# Point mutants of a nanobody against 2-iminobutanoate/2-iminopropanoate deaminase

Target, 2-iminobutanoate/2-iminopropanoate deaminase: MSSLVRKVISTAKAPAAIGPYSQAVQVDRTVYVSGQVGLDPSSGKLVPGGVVEETKQALTNMGEILKAAGCDFTNVVKTTVLLADMNDFTTVNEIYKQYFKSNFPARAAYQVAALPLGSRVEIEAIAVQGPLSIATL

Starting nanobody, numbered sequentially along the chain: EVQLVESGGGLVQPGRSLTLSCAASGFSVSTNVMGWYRQAPGKQRELVAAIAGDKTYYADSVKGRFTISRDNAKNSIYLQMNSLRPEDTALYYCAAGYDIRTWKYWGQGTQVTVSS

The two are predicted to dock like this:
Amino acid sequence: MSSLVRKVISTAKAPAAIGPYSQAVQVDRTVYVSGQVGLDPSSGKLVPGGVVEETKQALTNMGEILKAAGCDFTNVVKTTVLLADMNDFTTVNEIYKQYFKSNFPARAAYQVAALPLGSRVEIEAIAVQGPLSIATL
Amino acid sequence: EVQLVESGGGLVQPGRSLTLSCAASGFSVSTNVMGWYRQAPGKQRELVAAIAGDKTYYADSVKGRFTISRDNAKNSIYLQMNSLRPEDTALYYCAAGYDIRTWKYWGQGTQVTVSS
């Protein structure tokens, strides 16, 4: 029985994972990306501008982690969008569409009681490495 | 009951060094995340350094000058601050939490003033 290789994905271009978690973990071709908030990795602070700027930064952080895993947004097959306020979802969705342009990932979106650092949004993802062919019926 | 007690603040001249200490009780420094925040007058509180296991974080403004360390036997953390600058003047807080984004306990702070 062969074992699968578990690999930690890390980049200095995304917020440091200080605590009992990794920026992402890869097993085989599957990459599990930790939830990203609007934290600027160089300053260590939430970006100003509320949910709009926090969503852009969260997706930028995710993009850097994906790149470190040899992926981009087209490799993402699942997202989970966590909101401080469900009324922000339309705004978040318009920004989200600038990163996930076609062949959209499966998605859950919901409001939570609180997010880290008082964030307005957190987005996690599952990606699959390598070229992905689009199936036709 | 969790308590975090900072010490070691004071007035120092630019270019000098200072060591801050934080003694924790009711919370293990060895298995959780500890950090130092600072707040200058009129500014937002900012994370300066954090430590969890073998991992450390430093804000860009202090990299190469500040070092966070942990003494598990004393259940304490330290912040060695070298090459101090006037912009390091702030109230420094010890913080404890479960990861760098989840801070639950805070000390009362110790003042560091860097001036001629």
């Amino acid at each position: 029985m062969s074992s699968l290789v578990r690999k930690v994905i890390s980049t200095a271009k995304a917020p440091a994972a200080i605590g009992p978690y990794s920026q992402a973990v890869q097993v085989d071709r599957t990459v599990y990306v930790s939830g990203q908030v609007g934290l600027d990795p160089s300053s260590g602070k939430l970006v100003p501008g509320g949910v709009v700027e926090e969503t852009k930064q969260a997706l930028t952080n995710m993009g850097e982690i994906l790149k470190a895993a040899g992926c981009d947004f087209t490799n993402v097959v699942k997202t989970t969008v966590l909101l401080a306020d469900m009324n922000d979802f339309t705004t978040v969705n318009e920004i989200y569409k600038q990163y996930f342009k076609s062949n959209f990932p499966a998605r859950a979106a919901y409001q939570v009681a609180a997010l880290p650092l008082g964030s307005r949004v957190e987005i996690e993802a599952i990606a699959v490495q390598g070229p992905l062919s689009i199936a036709t019926l | 009951e969790v308590q975090l007690v900072e010490s070691g603040g004071g007035l120092v001249q630019p270019g000098r060094s200072l060591t801050l200490s934080c003694a924790a009780s009711g919370f293990s420094v060895s298995t959780n995340v500890m950090g130092w925040y600072r707040q200058a007058p009129g500014k937002q509180r900012e994370l300066v350094a954090a430590i969890a296991g073998d991992k450390t974080y430093y804000a860009d403004s202090v990299k190469g000058r500040f070092t966070i360390s942990r003494d598990n036997a004393k259940n304490s953390i330290y912040l060695q601050m070298n090459s101090l600058r006037p912009e390091d003047t702030a109230l420094y807080y010890c913080a404890a939490g479960y990861d760098i984004r989840t801070w639950k306990y805070w000390g009362q702070g110790t003042q560091v003033t860097v001036s001629s």

All structures and outcomes described here are computed predictions that have not been verified by measurement.

## Tyr98→Pro

Given Tyr98→Pro, the mutant is expected to surpass the starting design in binding the target. Tyr98, in the binder's CDR3, only grazes target Gly19 and Pro20, and proline does the same. Elsewhere, binder framework residue Glu46 gains a contact with target Lys45. The local contacts do not explain the gain, although proline restricts the backbone and may steady CDR3 in a suitable shape. This mutant becomes the current lead.

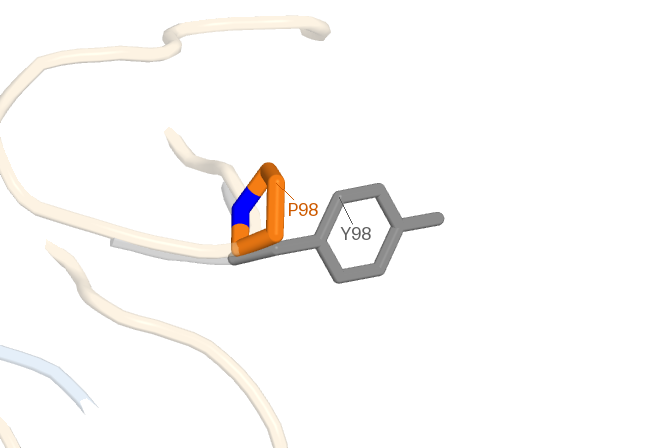
Tyr98→Pro, with the old side chain gray and the new one orange; target residues are blue in close-ups, but none is near enough to be drawn here. Here and below, any dashes link polar atoms that lie close in one sampled model; the description keeps to bonds found in a majority of the models.

## Arg101→Asn

The binder is altered by Arg101→Asn, and its predicted grip on the target is greatly loosened. In the current lead, this CDR3 arginine hydrogen-bonds to the backbone of target Gly35, lies against Pro116 and Leu117, and forms a salt bridge with Glu122. Its main chain also bonds to that of target Leu117. The mutant cannot be placed reliably on the target, plausibly because asparagine lacks both the reach and the positive charge. Arg101 is retained.

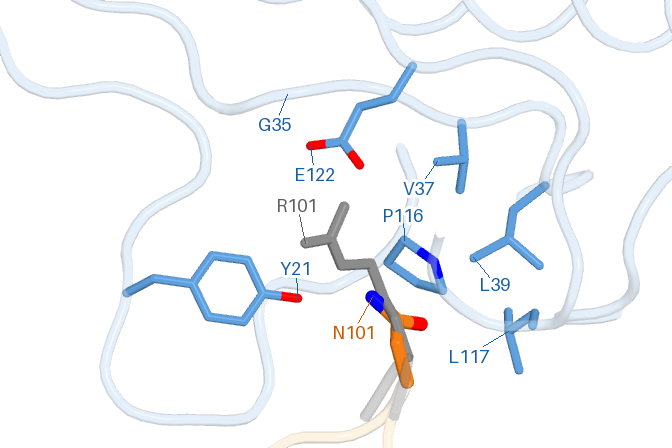
Arg101→Asn, with target residues including Gly35, Pro116, Leu117 and Glu122.

## Asp99→Phe

For Asp99→Phe, the computed binding verdict is strongly unfavorable. Asp99 in CDR3 rests against target Tyr21, whereas the phenylalanine mutant has no dependable binding geometry. An aromatic ring might seem a natural partner for tyrosine, but it may be too bulky here, or the aspartate may help shape the binder's loop. The current lead stands.

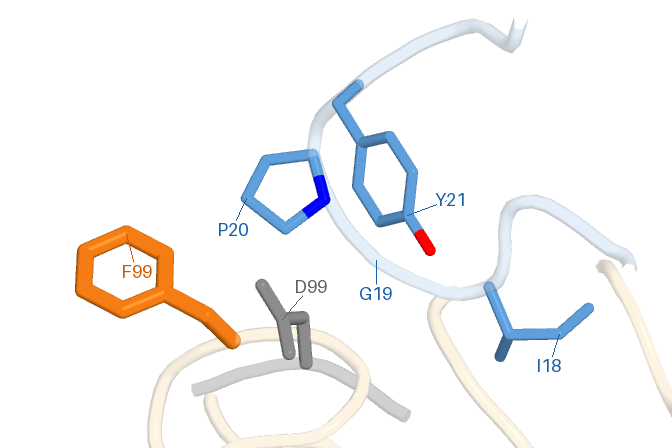
Asp99→Phe, overlaid on the current lead's pose, with target Ile18, Gly19, Pro20 and Tyr21.

## Ile100→Tyr

The Ile100→Tyr mutant's modelled grip on the target is far looser than the current lead's. Ile100 in CDR3 holds target Ile18 in two ways, through nonpolar contact and through a hydrogen bond between their main chains. With tyrosine, the binder's position becomes uncertain. The long, polar-tipped ring may be hard to accommodate where two backbones approach so closely, and the mutation is not kept.

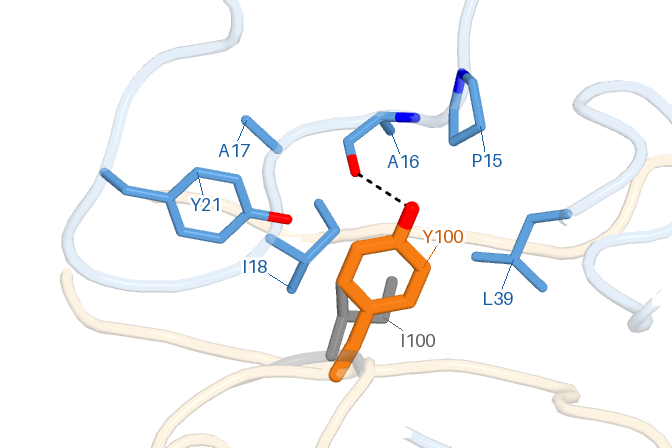
Ile100→Tyr, with target residues including Ala16, Ile18, Tyr21 and Leu39.

## Ala52→Gly

Once Ala52→Gly is introduced, binding is expected to increase relative to the current lead. Ala52 in CDR2 lightly touches target Ile18 and Gly19, and glycine keeps only the faint contact with Ile18. Further along the binder, Tyr57 now meets target Ala16, and Asp60 gains a main-chain hydrogen bond with target Ser42. Removing the methyl group, or freeing the backbone, may let this stretch settle against the target. Gly52 joins Pro98 in the current lead.

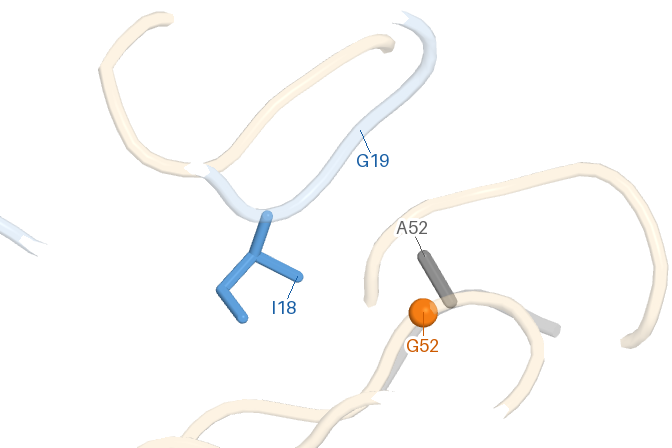
Ala52→Gly, with target Ile18 and Gly19.

## Arg101→Val

The mutation is Arg101→Val, and the prediction is much weaker binding than in the current lead. The binder's arginine still links target Gly35, Pro116, Leu117 and Glu122, while valine yields no credible arrangement of the complex. A short hydrocarbon side chain can supply neither the hydrogen bond to Gly35 nor the salt bridge to Glu122, which probably accounts for the loss. Arginine stays.

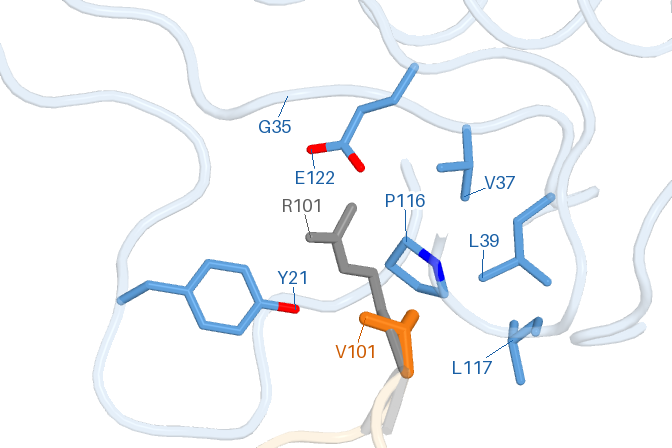
Arg101→Val, shown near target Gly35, Val37, Pro116, Leu117 and Glu122.

## Val33→His

Given Val33→His, the mutant is expected to fall far short of the current lead in binding the target. Val33 in CDR1 is one of several binder residues that press against target Ile18. Histidine is larger and more polar, so it may crowd this hydrophobic contact, though the mutant's placement is too uncertain to show that. Val33 is retained.

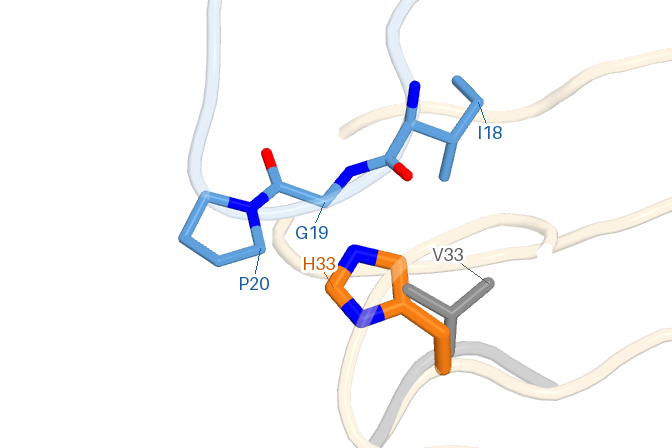
Val33→His, overlaid on the current lead's pose, with target Ile18, Gly19 and Pro20.

## Arg101→Trp

Altering the binder by Arg101→Trp sharply loosens its predicted grip. No well-defined complex emerges to replace the CDR3 arginine's contacts with target Gly35, Pro116, Leu117 and Glu122. Tryptophan offers ample surface and a hydrogen-bond donor, but it is rigid and uncharged. Size alone therefore seems a poor substitute for a flexible chain with a positive tip. The current lead is unchanged.

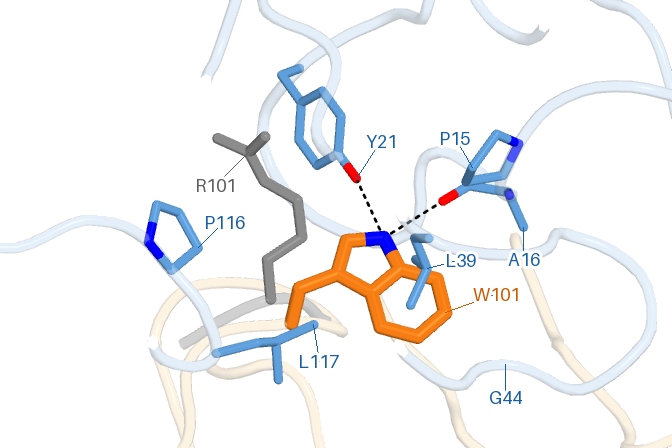
Arg101→Trp, with target residues including Tyr21, Leu39, Pro116 and Leu117.

## Ile51→Trp

For Ile51→Trp, the predicted binding verdict is neutral. Ile51 in CDR2 makes only marginal contact with target Ile18, as does tryptophan. That so large a change matters so little suggests that this side chain lies mostly outside the interface. The mutation is not carried forward.

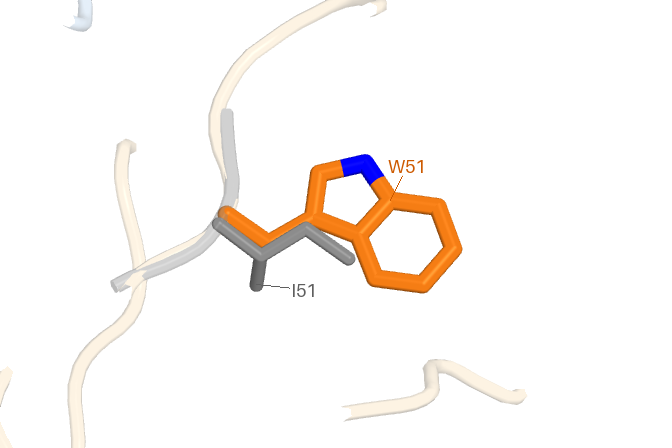
Ile51→Trp, with no target residue near enough to be drawn.

## Ala59→Lys

The Ala59→Lys mutant's computed grip is about as tight as the current lead's. Ala59 in CDR2 skims target Ser42 and Ser43, while lysine skims only Ser43. The neighboring binder residue Asp60 loses its main-chain hydrogen bond with target Ser42, apparently at little cost. The long, charged side chain is tolerated but finds no new partner, and the current lead keeps alanine.

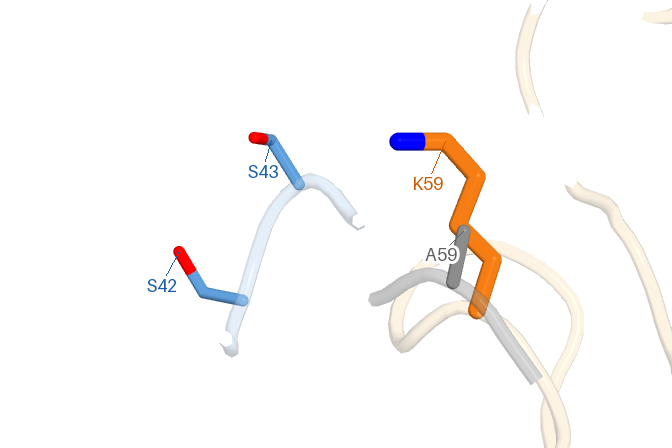
Ala59→Lys, with target Ser42 and Ser43.

## Tyr57→Ile

With Tyr57→Ile in place, binding is expected to decrease steeply relative to the current lead. Tyr57 in CDR2 lies against target Ala16 and Ile18 and hydrogen-bonds to the backbone of Gly44, thereby bridging two target loops. Isoleucine preserves the nonpolar contacts but has no hydroxyl for the hydrogen bond. Binder Asp60 also loses both its packing and its main-chain bond with target Ser42. The tyrosine thus appears to secure the binder against the second loop, and it is retained.

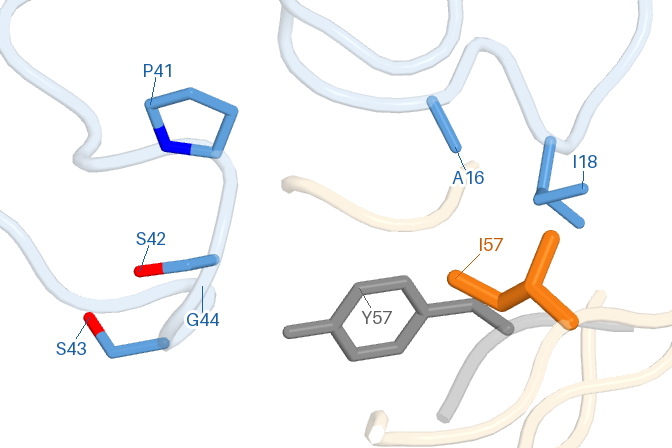
Tyr57→Ile, with target residues including Ala16, Ile18, Ser42 and Gly44.

## Ile100→Leu

For the mutation Ile100→Leu, the call is a large predicted weakening relative to the current lead. Binder Ile100 packs and pairs backbones with target Ile18, but the leucine mutant has no trustworthy docked position. The two side chains match in size and are similarly hydrophobic, so shape is the likely cause. Isoleucine branches next to the backbone, which may both fit the target and favor the local conformation of CDR3. Ile100 stays.

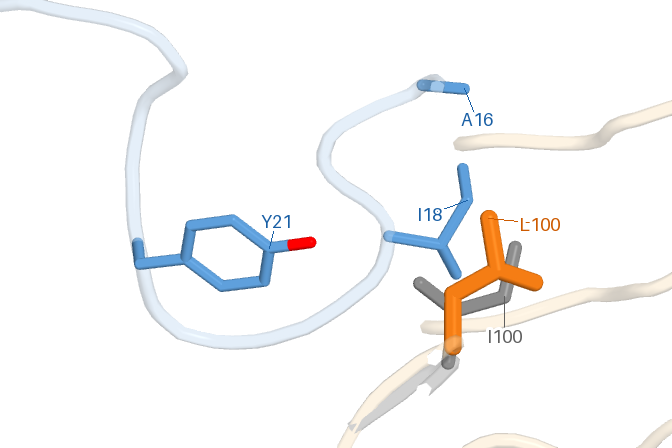
Ile100→Leu, with target Ala16, Ile18 and Tyr21.

## Ala59→Ile

Given Ala59→Ile, the mutant is expected to bind the target better than the current lead does. Where alanine only brushes target Ser42 and Ser43, isoleucine sits firmly against Ser43. Binder Tyr57 also gains a hydrogen bond to the backbone of target Pro41. A compact, branched side chain seems to fill space beside this loop that neither alanine nor the flexible lysine occupies well. Ile59 joins Pro98 and Gly52 in the current lead.

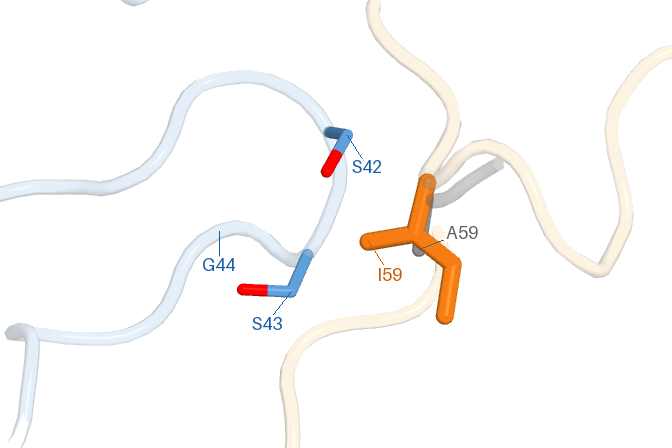
Ala59→Ile, with target Ser42, Ser43 and Gly44.

## Arg101→Ile

The binder is altered by Arg101→Ile, and its modelled hold on the target becomes far looser. Isoleucine maintains contact with target Pro116 and Leu117, but the hydrogen bond to Gly35 and the salt bridge to Glu122 disappear. Since the packing survives, this mutant most clearly suggests that the CDR3 arginine's value lies in its charged, hydrogen-bonding tip. The mutation is not kept.

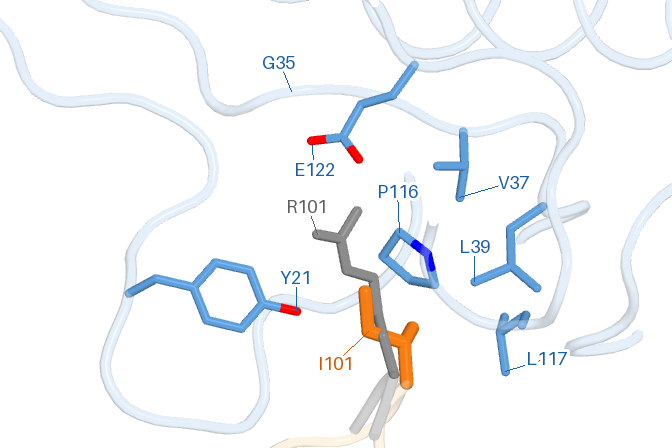
Arg101→Ile, shown among target Tyr21, Gly35, Pro116, Leu117 and Glu122.

## Lys55→Gln

For Lys55→Gln, the computed verdict on binding is neutral. Lys55 in CDR2 hydrogen-bonds to the backbone at target Ala17 and Tyr21 and runs alongside Ile18. Glutamine keeps the Ala17 bond and the Ile18 contact while giving up the bond to Tyr21. A fairly long hydrogen-bond donor may be enough here, with or without a charge. The current lead keeps lysine.

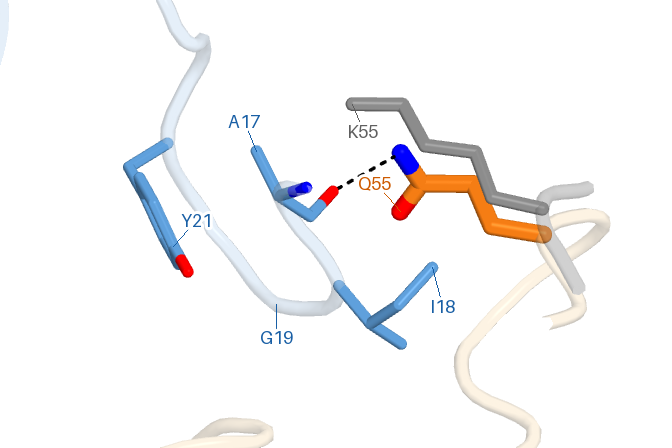
Lys55→Gln, with target Ala17, Ile18, Gly19 and Tyr21.

## Ile100→Phe

The Ile100→Phe mutant's predicted grip is much looser than the current lead's. Phenylalanine retains this CDR3 position's packing and main-chain bond with target Ile18, and it also reaches target Ala16 and Leu39. Beside it, however, binder Arg101 loses its salt bridge with target Glu122 while gaining a main-chain bond with Leu117. The ring may shift its neighbor enough to cost more than the added contacts return. Isoleucine is retained.

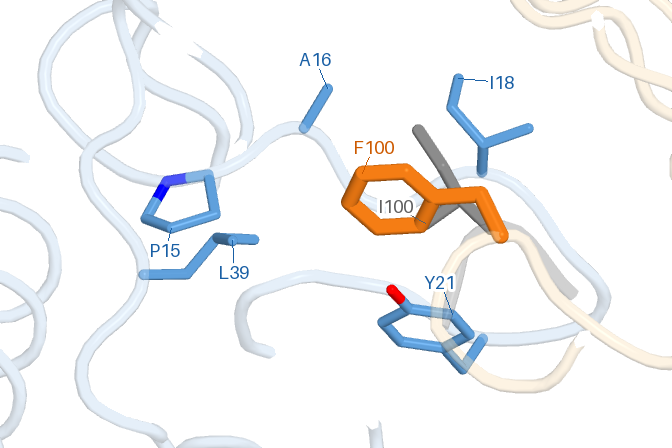
Ile100→Phe, with target Pro15, Ala16, Ile18, Tyr21 and Leu39.

## Ala52→Gly/Ala59→Ile/Tyr98→Pro

The best design of the series carries Ala52→Gly/Ala59→Ile/Tyr98→Pro. It is predicted to bind far better than the starting nanobody, and its interface is modelled with confidence.

Final sequence: EVQLVESGGGLVQPGRSLTLSCAASGFSVSTNVMGWYRQAPGKQRELVAAIGGDKTYYIDSVKGRFTISRDNAKNSIYLQMNSLRPEDTALYYCAAGPDIRTWKYWGQGTQVTVSS

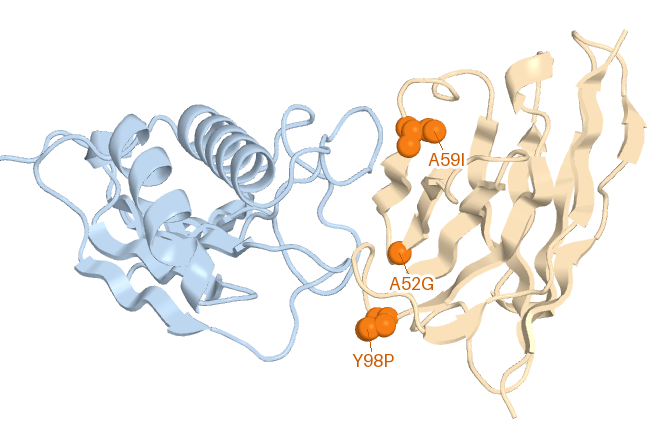
The whole final complex, with the target pale blue, the binder pale orange and the side chains changed by Ala52→Gly/Ala59→Ile/Tyr98→Pro as orange spheres.

## What the target wants from a binder

The predictions favor a binder that surrounds target Ile18 with closely fitted side chains and hydrogen-bonds to the exposed backbone of the target's loops. In CDR3, they favor isoleucine at 100 against target Ile18, aspartate over phenylalanine at 99 beside target Tyr21, and arginine at 101 to reach target Gly35 and the strand residue Glu122. Outside CDR3, they favor the small, nonpolar Val33 and a tyrosine at 57, which joins target Ala16 and Ile18 to the Pro41–Gly44 loop.

The predicted gains come from binder positions that initially make little contact: glycine at 52, isoleucine at 59 and proline at 98. Each is accompanied by new contacts from other binder residues, including framework Glu46, which forms a salt bridge with target Lys45 in the final design. Binder position 55 accepts either lysine or glutamine, and position 51 tolerates tryptophan without benefit.

The predictions disfavor uncharged replacements for binder Arg101, aromatic rings at 33, 99 or 100, and a purely aliphatic side chain at 57. At position 100, even the apparently conservative change to leucine is best avoided.